# Fitting a helical minibinder to ribosomal protein bL9

How does a small helical protein cover a surface that is partly oily and partly charged? The site on bacterial large ribosomal subunit protein bL9 spans strands and loops in which leucines, prolines and a tyrosine lie among acidic and basic side chains. A binder has to bury nonpolar surface while leaving each charge with a partner or with water.

The structures and outcomes described here are a model's predictions, plausible but not verified by measurement.

Target sequence: MKVILKQAVPKVGKAGQLVKVKPGFARNFLFPKGMAVVADKGQIRALEARNARDASKLAETLAGAQAIAAKINGKTLRMEVKVGEGGRLFGAVTSQDIADQINKEFGVNVDKKDVALLLPIKRTGKYPIEIDMHRDVTMHMNVAVVDPTAEVVAEEEPAEAPAVAEAPEDEAVTEEA

Starting binder, 79 residues: SEVEELRREMRYRLFKKYSEAPERVLERFWRRALRAGRRFQRREGYTDAAMLYIAQYAFRKYYRQWERREERRGGGPRQ

The two are predicted to dock like this:
Amino acid sequence: MKVILKQAVPKVGKAGQLVKVKPGFARNFLFPKGMAVVADKGQIRALEARNARDASKLAETLAGAQAIAAKINGKTLRMEVKVGEGGRLFGAVTSQDIADQINKEFGVNVDKKDVALLLPIKRTGKYPIEIDMHRDVTMHMNVAVVDPTAEVVAEEEPAEAPAVAEAPEDEAVTEEA
Amino acid sequence: SEVEELRREMRYRLFKKYSEAPERVLERFWRRALRAGRRFQRREGYTDAAMLYIAQYAFRKYYRQWERREERRGGGPRQ
Repeated sequence: MKVILKQAVPKVGKAGQLVKVKPGFARNFLFPKGMAVVADKGQIRALEARNARDASKLAETLAGAQAIAAKINGKTLRMEVKVGEGGRLFGAVTSQDIADQINKEFGVNVDKKDVALLLPIKRTGKYPIEIDMHRDVTMHMNVAVVDPTAEVVAEEEPAEAPAVAEAPEDEAVTEEA
Repeated sequence: SEVEELRREMRYRLFKKYSEAPERVLERFWRRALRAGRRFQRREGYTDAAMLYIAQYAFRKYYRQWERREERRGGGPRQ
């Protein structure tokens, strides 16, 4: 049966999403807990109207994200740091540090929340880091974390983000086990 | 080791951030992402730590592909 989720449900979907679930799961779990409603034609039509409005707003932010991508996508971002023994940083490179350096170096306005860095970087090296500003705009930067007293290995960097992202592509049409 | 801890923590944060997808789907993405990261690491000579950030990047790509397919199938948010 089709239901519209009222809230995010792990392993099922996110709030406002139309999903197909087994009737027993909806009746015994989702509906009693207020997590979903039956997706009748009126509610499906209302969902589609909301999505059309949201798509219009996304189109406006798309142009902004595309403009930023034109300036930074695939570029190398040099982050100078101090290291201790074994190439370990005395601190860490955070998403805030990356956003600040991007904005300073490229004259754009990236927020730390747009930097897809889940864990701070604690070692020197080169790291492909995604900048996620819009669902339809793919961009990344090659963050070179270097100690300027150690040497210039980071000067040459291949910009092959597409190769990493393109390795596997399949149509995972089966969503149930 | 420090790399193994980084791997476990990164998996945890990815699964938490993208919890709208079923866990078995996220497990598939993570396995594929790690494989892609290891292959690229062997080819290009990245460190073990950098390999995990490559895997994070690939995981996000697989999730976006799945999300768009689910929108087409389930009638969710459309572009």

All substitutions are in the binder. Each mutant is made from the template, meaning the best design so far, and compared with it.

## 1. Positions 32 and 40

Predicted annotation for arginine 32 to methionine with phenylalanine 40 to glutamate: affinity-enhancing. In binder helix 2, Arg32 only grazes target Pro168 and Glu169, while Phe40 rests against target Val164. Neither replacement holds a steady contact, and the binder shifts on the target. The contacts do not explain the gain, and neither substitution can be credited alone. Both enter the template.

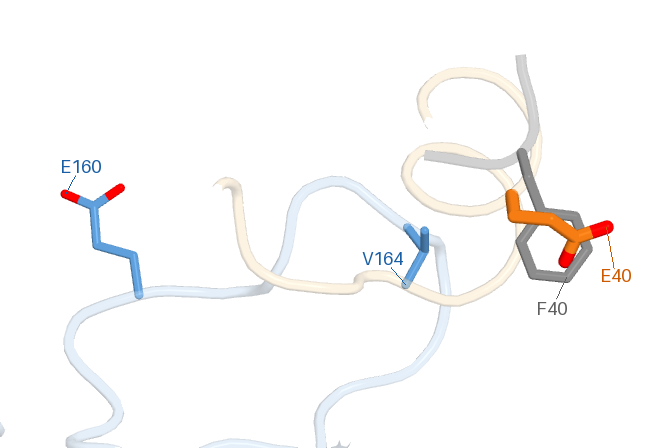
Phenylalanine 40 to glutamate near target Glu160 and Val164, with the old side chain gray, the new one orange and target residues blue. Throughout, dashed lines are the polar contacts of just the one model drawn; a bond that most other predictions lack is treated as absent in the text.

## 2. Position 20

The affinity of the glutamate 20 to glutamine mutant is estimated to be close to the template's. Glu20, in a binder loop, lies against target Ala8 and Lys14, whereas the uncharged amide finds no lasting partner. Those contacts apparently contribute little, and the template stays.

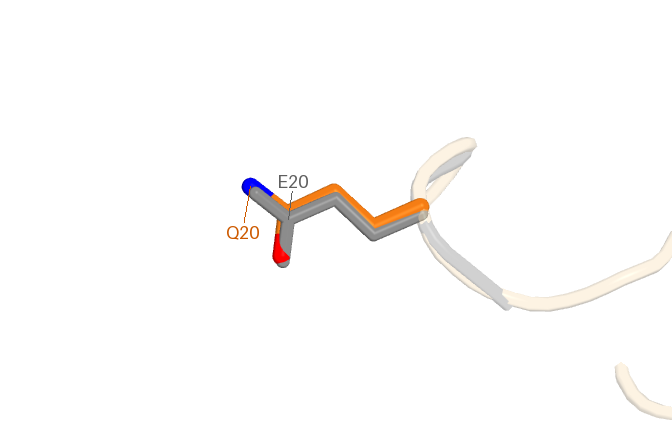
Glutamate 20 to glutamine, with the old binder laid onto the new pose and no target residue near enough to draw.

## 3. Position 20

In terms of predicted binding, glutamate 20 to leucine leaves the binder on par with the template. The same loop contacts disappear, the pose moves, and binder Tyr57 meets target Ala161. Since both an amide and a hydrocarbon are tolerated, the charge here seems dispensable. Glu20 remains.

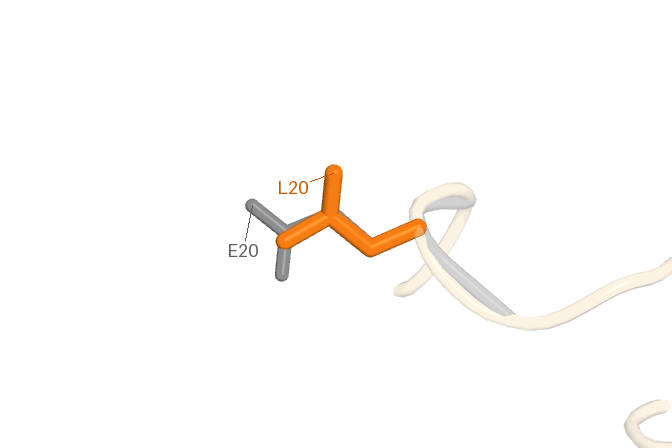
Glutamate 20 to leucine, overlaid in the new pose, with no target residue within drawing range.

## 4. Position 13

Predicted annotation for arginine 13 to glutamate: affinity-enhancing. Arg13, in binder helix 1, touches target Leu118 and Leu119 and donates a hydrogen bond to the Leu118 backbone. Glutamate keeps only the packing against Leu118, so added contact cannot be the reason. One possibility is that an arginine-rich binder benefits from shedding positive charge as it approaches target Arg88 and Arg123. Glu13 joins the template.

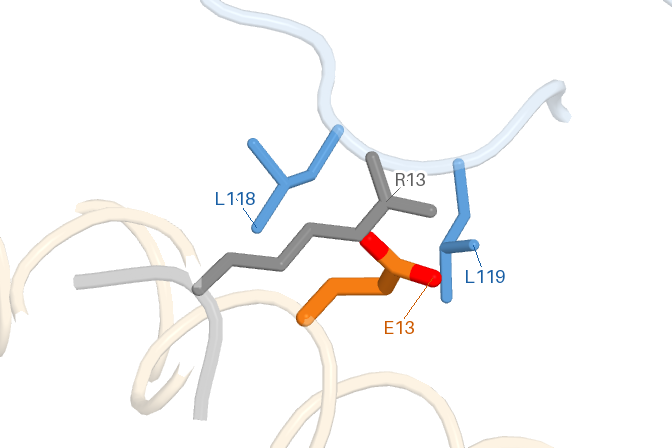
Arginine 13 to glutamate beside target Leu118 and Leu119.

## 5. Position 28

The arginine 28 to alanine mutant has an estimated affinity near that of the template. Arg28, in binder helix 2, merely brushes target Glu171 and Ala172, and alanine makes no steady contact. Opposite charges that scarcely meet probably offer little to lose. The template is unchanged.

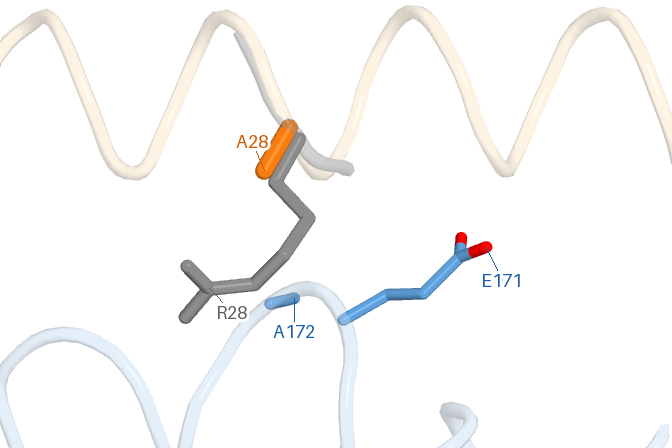
Arginine 28 to alanine near target Glu171 and Ala172.

## 6. Position 54

For binding the target, isoleucine 54 to alanine is predicted to make the binder superior to the template. Ile54, in binder helix 3, presses on target Pro128 and Pro162, while alanine hardly reaches Pro128. The binder resettles: its Glu44 gains a backbone hydrogen bond and a salt bridge with target Lys126, and its Tyr46 meets Pro128.

In exchange, binder Glu40 and Tyr57 leave target Pro162, and Glu40 loses a hydrogen bond to the target Ala163 backbone, contacts seen in this comparison's model of the template. Removing bulk plausibly lets neighboring residues sit better against the target strand. Ala54 is carried forward.

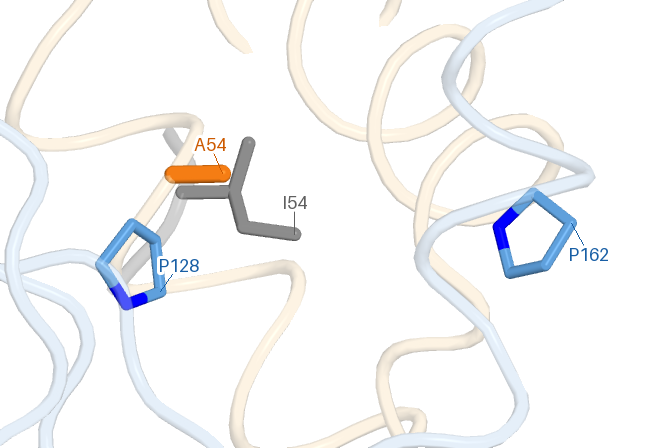
Isoleucine 54 to alanine beside target Pro128 and Pro162.

## 7. Position 50

Predicted annotation for alanine 50 to glutamate: affinity-reducing. The methyl group of Ala50, in binder helix 3, sits against target Tyr127. Glutamate keeps that contact, reaches target Gly125 and hydrogen-bonds to the target Lys126 backbone, while binder Tyr57 gains target His140. However, binder Glu44 and Tyr46 both lose Lys126. The longer, charged side chain seems to displace interactions worth more than it adds. Ala50 stays.

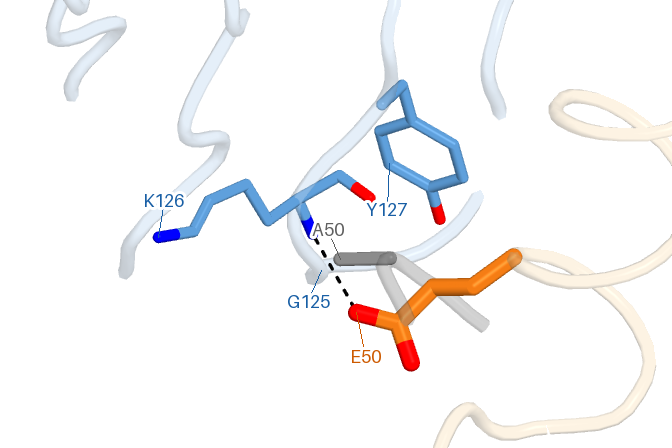
Alanine 50 to glutamate with target Gly125, Lys126 and Tyr127.

## 8. Position 14

The leucine 14 to valine mutant is estimated to bind about as tightly as the template. Either side chain reaches target Leu118 from binder helix 1, so a shorter hydrocarbon appears sufficient. Binder Tyr53 also picks up target Leu119, and binder Tyr57 target His140, without evident benefit. The template keeps Leu14.

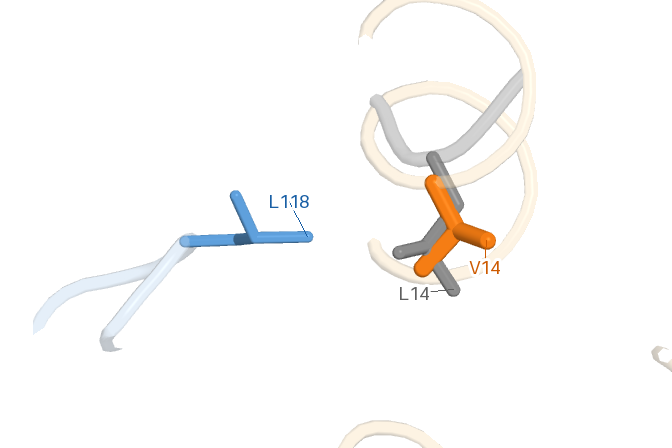
Leucine 14 to valine beside target Leu118.

## 9. Positions 2 and 46

In terms of modelled binding, glutamate 2 to aspartate with tyrosine 46 to aspartate makes the binder inferior to the template. In binder helix 1, Asp2 preserves the salt bridges to target Arg88 and Arg123 but not the packing against Arg123. In the binder loop, Asp46 gives up the tyrosine's hold on target Lys126 and Pro128. As the pose changes, binder Glu44 releases Lys126 and binder Tyr57 meets target His140. The losses point toward position 46, although the pair does not isolate it. Neither substitution is kept.

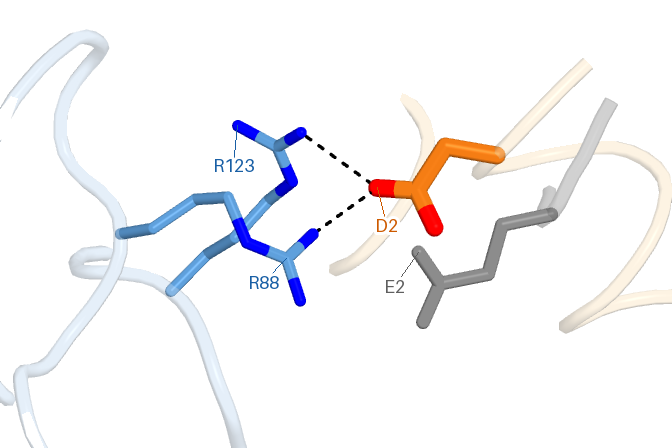
Glutamate 2 to aspartate with target Arg88 and Arg123.

## 10. Position 57

Predicted annotation for tyrosine 57 to histidine: affinity-neutral. Tyr57, in binder helix 3, leans on target Glu130. The smaller ring touches target Pro128, Ile129 and Glu130 and hydrogen-bonds to the Pro128 backbone. In the shifted pose, binder Met10, Tyr46 and Tyr53 gain target Leu118, Asn142 and Pro128, respectively, but binder Arg64 loses its salt bridge to Glu130. Gains and losses may cancel, and the template stands.

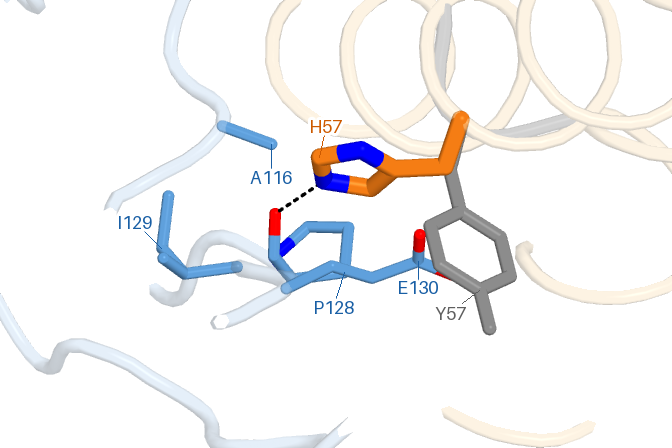
Tyrosine 57 to histidine, overlaid in the new pose, with target Ala116, Pro128, Ile129 and Glu130.

## 11. Position 46

The affinity of the tyrosine 46 to methionine mutant is estimated to be lower than the template's. Methionine fails to replace the ring's contacts with target Lys126 and Pro128, and binder Glu44 again loses its bonds to Lys126. This single substitution suggests that nonpolar character alone is insufficient: a flexible chain may brace the loop less well than a ring. Tyr46 is retained.

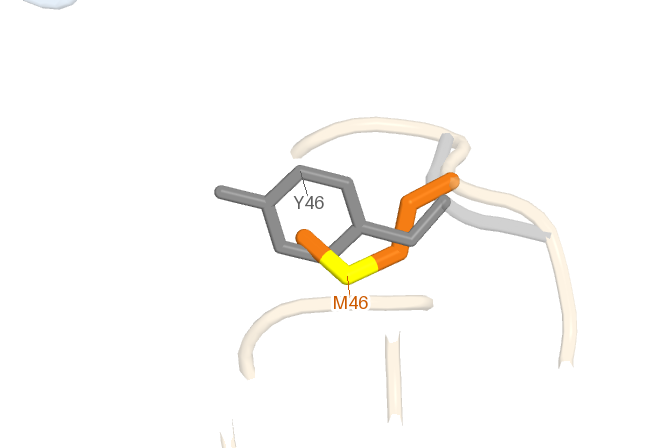
Tyrosine 46 to methionine, overlaid in the new pose, with no target residue close enough to show.

## 12. Positions 46 and 64

For binding the target, tyrosine 46 to leucine with arginine 64 to lysine is expected to match the template. Leu46 loses target Pro128 but holds target Lys126, and binder Glu44 keeps its salt bridge there, though not its backbone hydrogen bond. Lys64, in binder helix 3, bridges to target Asp132 as well as the original Glu130. The pose adjusts, bringing binder Ala54 against Pro128 and binder Tyr57 against target His140. A branched hydrocarbon may partly stand in for the ring, or the lysine may compensate. Neither is adopted.

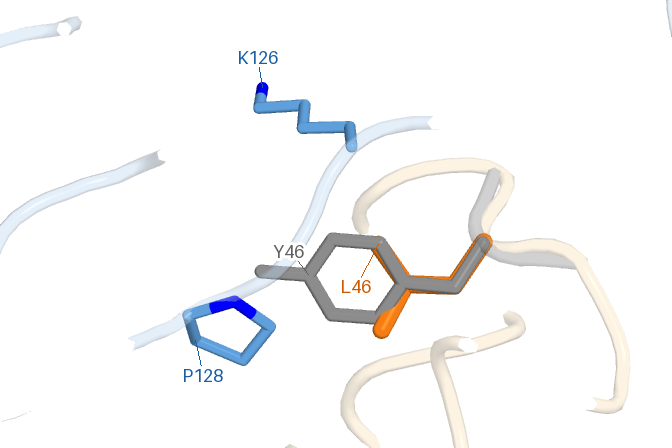
Tyrosine 46 to leucine, overlaid in the new pose, with target Lys126 and Pro128.

## 13. Positions 57 and 60

Predicted annotation for tyrosine 57 to lysine with arginine 60 to histidine: affinity-neutral. Where binder Tyr57 rests on target Glu130, lysine only skims it and Pro128. A turn along helix 3, binder Arg60 touches target Ala116 and pairs with Glu130 and Asp132, while histidine offers just a hydrogen bond to Asp132. A new hydrogen bond from binder Tyr46 to target Asn142 may offset some of the loss. The template is unchanged.

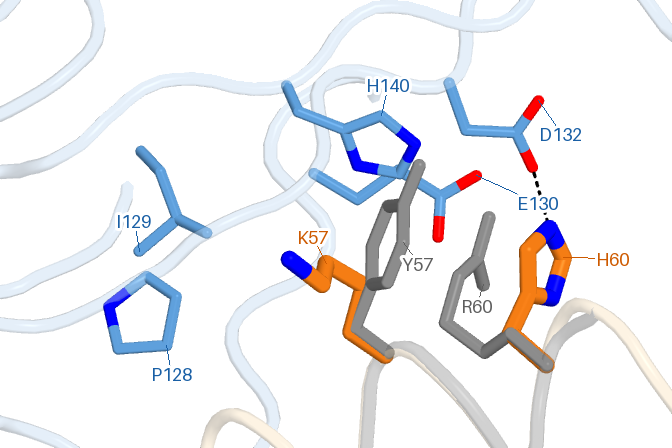
Arginine 60 to histidine and tyrosine 57 to lysine, overlaid in the new pose, with target Pro128, Ile129, Glu130, Asp132 and His140.

## 14. Position 50

The alanine 50 to lysine mutant has an estimated affinity far below the template's. Binder Ala50 fits against target Tyr127, but with lysine the model cannot place the binder reliably, so no new contacts can be read. Because long side chains of both charges fare poorly, limited room is the likely common cause, and repulsion from target Lys126 could add to lysine's penalty. Ala50 stays.

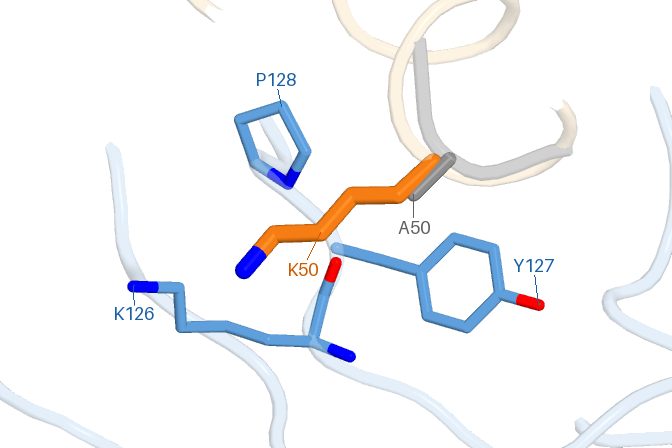
Alanine 50 to lysine, with the mutant laid onto the template's pose beside target Lys126, Tyr127 and Pro128.

## 15. Positions 20 and 32

In terms of predicted binding, glutamate 20 to proline with methionine 32 to arginine leaves the binder level with the template. Neither binder position now has a steady target contact, before or after substitution, although the pose moves and binder Tyr57 reaches target His140. Restoring Arg32 without apparent cost hints that methionine matters little there, but the accompanying proline prevents a clean test. Neither change is kept.

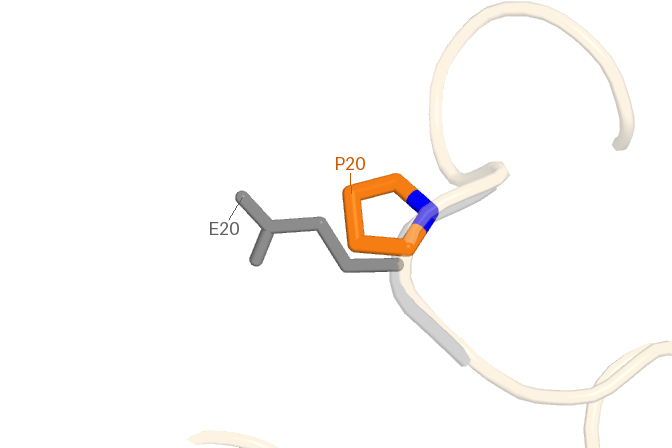
Glutamate 20 to proline, with no target residue near enough to draw.

## 16. Position 57

Predicted annotation for tyrosine 57 to isoleucine: affinity-enhancing. The tyrosine lies against target Glu130, whereas isoleucine nestles among target Pro128, Ile129, Glu130 and His140. As the binder shifts, its Met10 reaches target Leu118, its Tyr53 reaches Pro128, and its Tyr46 hydrogen-bonds to target Asn142.

Histidine produces similar gains in mutant 10, but it is more polar and that mutant loses the salt bridge from binder Arg64. Lysine hardly engages this patch. A compact, branched hydrocarbon therefore seems the best fit of those tried. Ile57 enters the template.

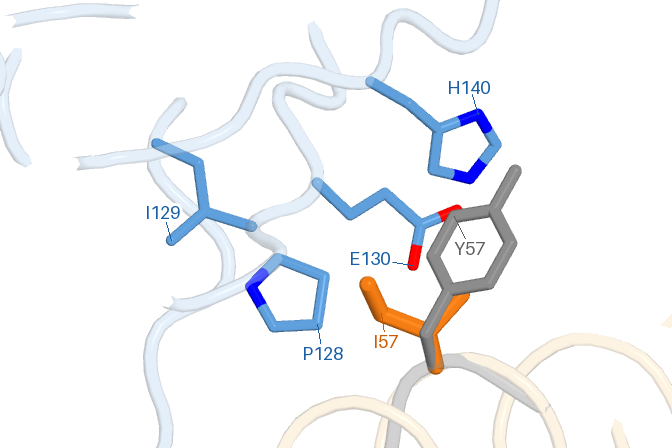
Tyrosine 57 to isoleucine, overlaid in the new pose, with target Pro128, Ile129, Glu130 and His140.

## 17. Positions 13 and 49

The mutant combining glutamate 13 to tryptophan and alanine 49 to tryptophan is estimated to have much the same affinity as the template. Binder Trp13 touches target Leu118, as glutamate does. In binder helix 3, Ala49 grazes target Tyr127, while Trp49 lies against target Arg123 in a shifted pose. The tolerance at position 13 fits the idea that losing arginine matters more than gaining an acid. Neither ring is carried forward.

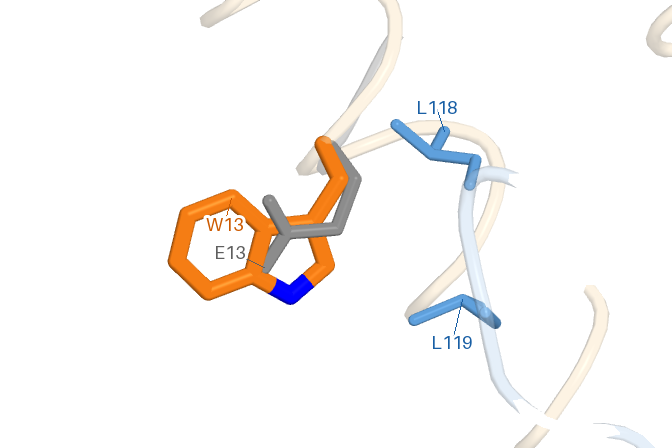
Glutamate 13 to tryptophan, overlaid in the new pose, with target Leu118 and Leu119.

## 18. Positions 3 and 60

For binding the target, valine 3 to proline with arginine 60 to glutamine is predicted to be on par with the template. Position 3, at the start of binder helix 1, makes no lasting contact either way. Binder Gln60 trades arginine's packing on target Ala116 and salt bridges to target Glu130 and Asp132 for a hydrogen bond to Glu130. Binder Arg64 takes over the pairing with Asp132, which may cushion the loss. The template stays.

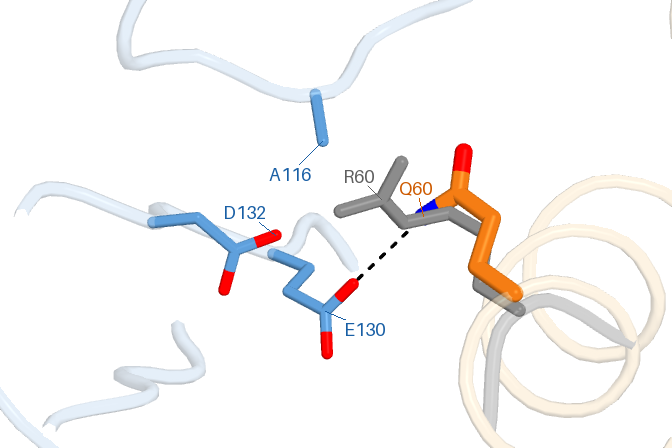
Arginine 60 to glutamine with target Ala116, Glu130 and Asp132.

## The resulting design

The best design overall is mutant 16, which differs from the start by Glu13, Met32, Glu40, Ala54 and Ile57. Its predicted binding is far better than the start's, and its interface is modelled with confidence.

Final sequence: SEVEELRREMRYELFKKYSEAPERVLERFWRMALRAGRREQRREGYTDAAMLYAAQIAFRKYYRQWERREERRGGGPRQ

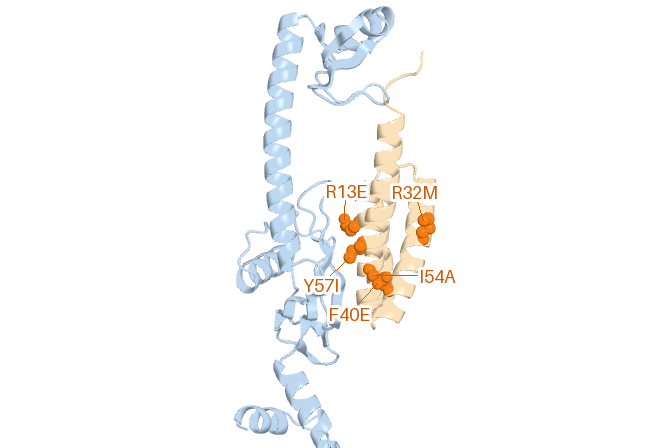
The whole final complex, with the target pale blue, the binder pale orange and side chains that differ from the start as orange spheres.

## What this target wants from a binder

The predictions favor a closely fitted nonpolar center on binder helix 3. Tyr53, never itself varied, lies against target Leu117, Ile121, Tyr127 and Pro128 and hydrogen-bonds to the backbone of target Leu119 and Pro120. Around it, the preferred binder residues are small alanines at 50 and 54 and a branched isoleucine at 57. From helix 1, binder Met10 and Leu14 help cover target Leu118 and Leu119. Binder Glu44 and Tyr46 hold target Lys126, an arrangement best supported by tyrosine at 46.

Complementary charges line the rim: binder Glu2 faces target Arg88 and Arg123, binder Arg60 and Arg64 face the acidic patch of target Glu130 and Asp132, and binder Glu71 faces target Arg135. Binder positions 60 and 64 appear to accept some polar alternatives, while 20 and 28 matter little.

The predictions disfavor long, charged side chains at binder position 50, isoleucine's bulk at 54, arginine at 13, and replacements at 46 that let go of target Lys126.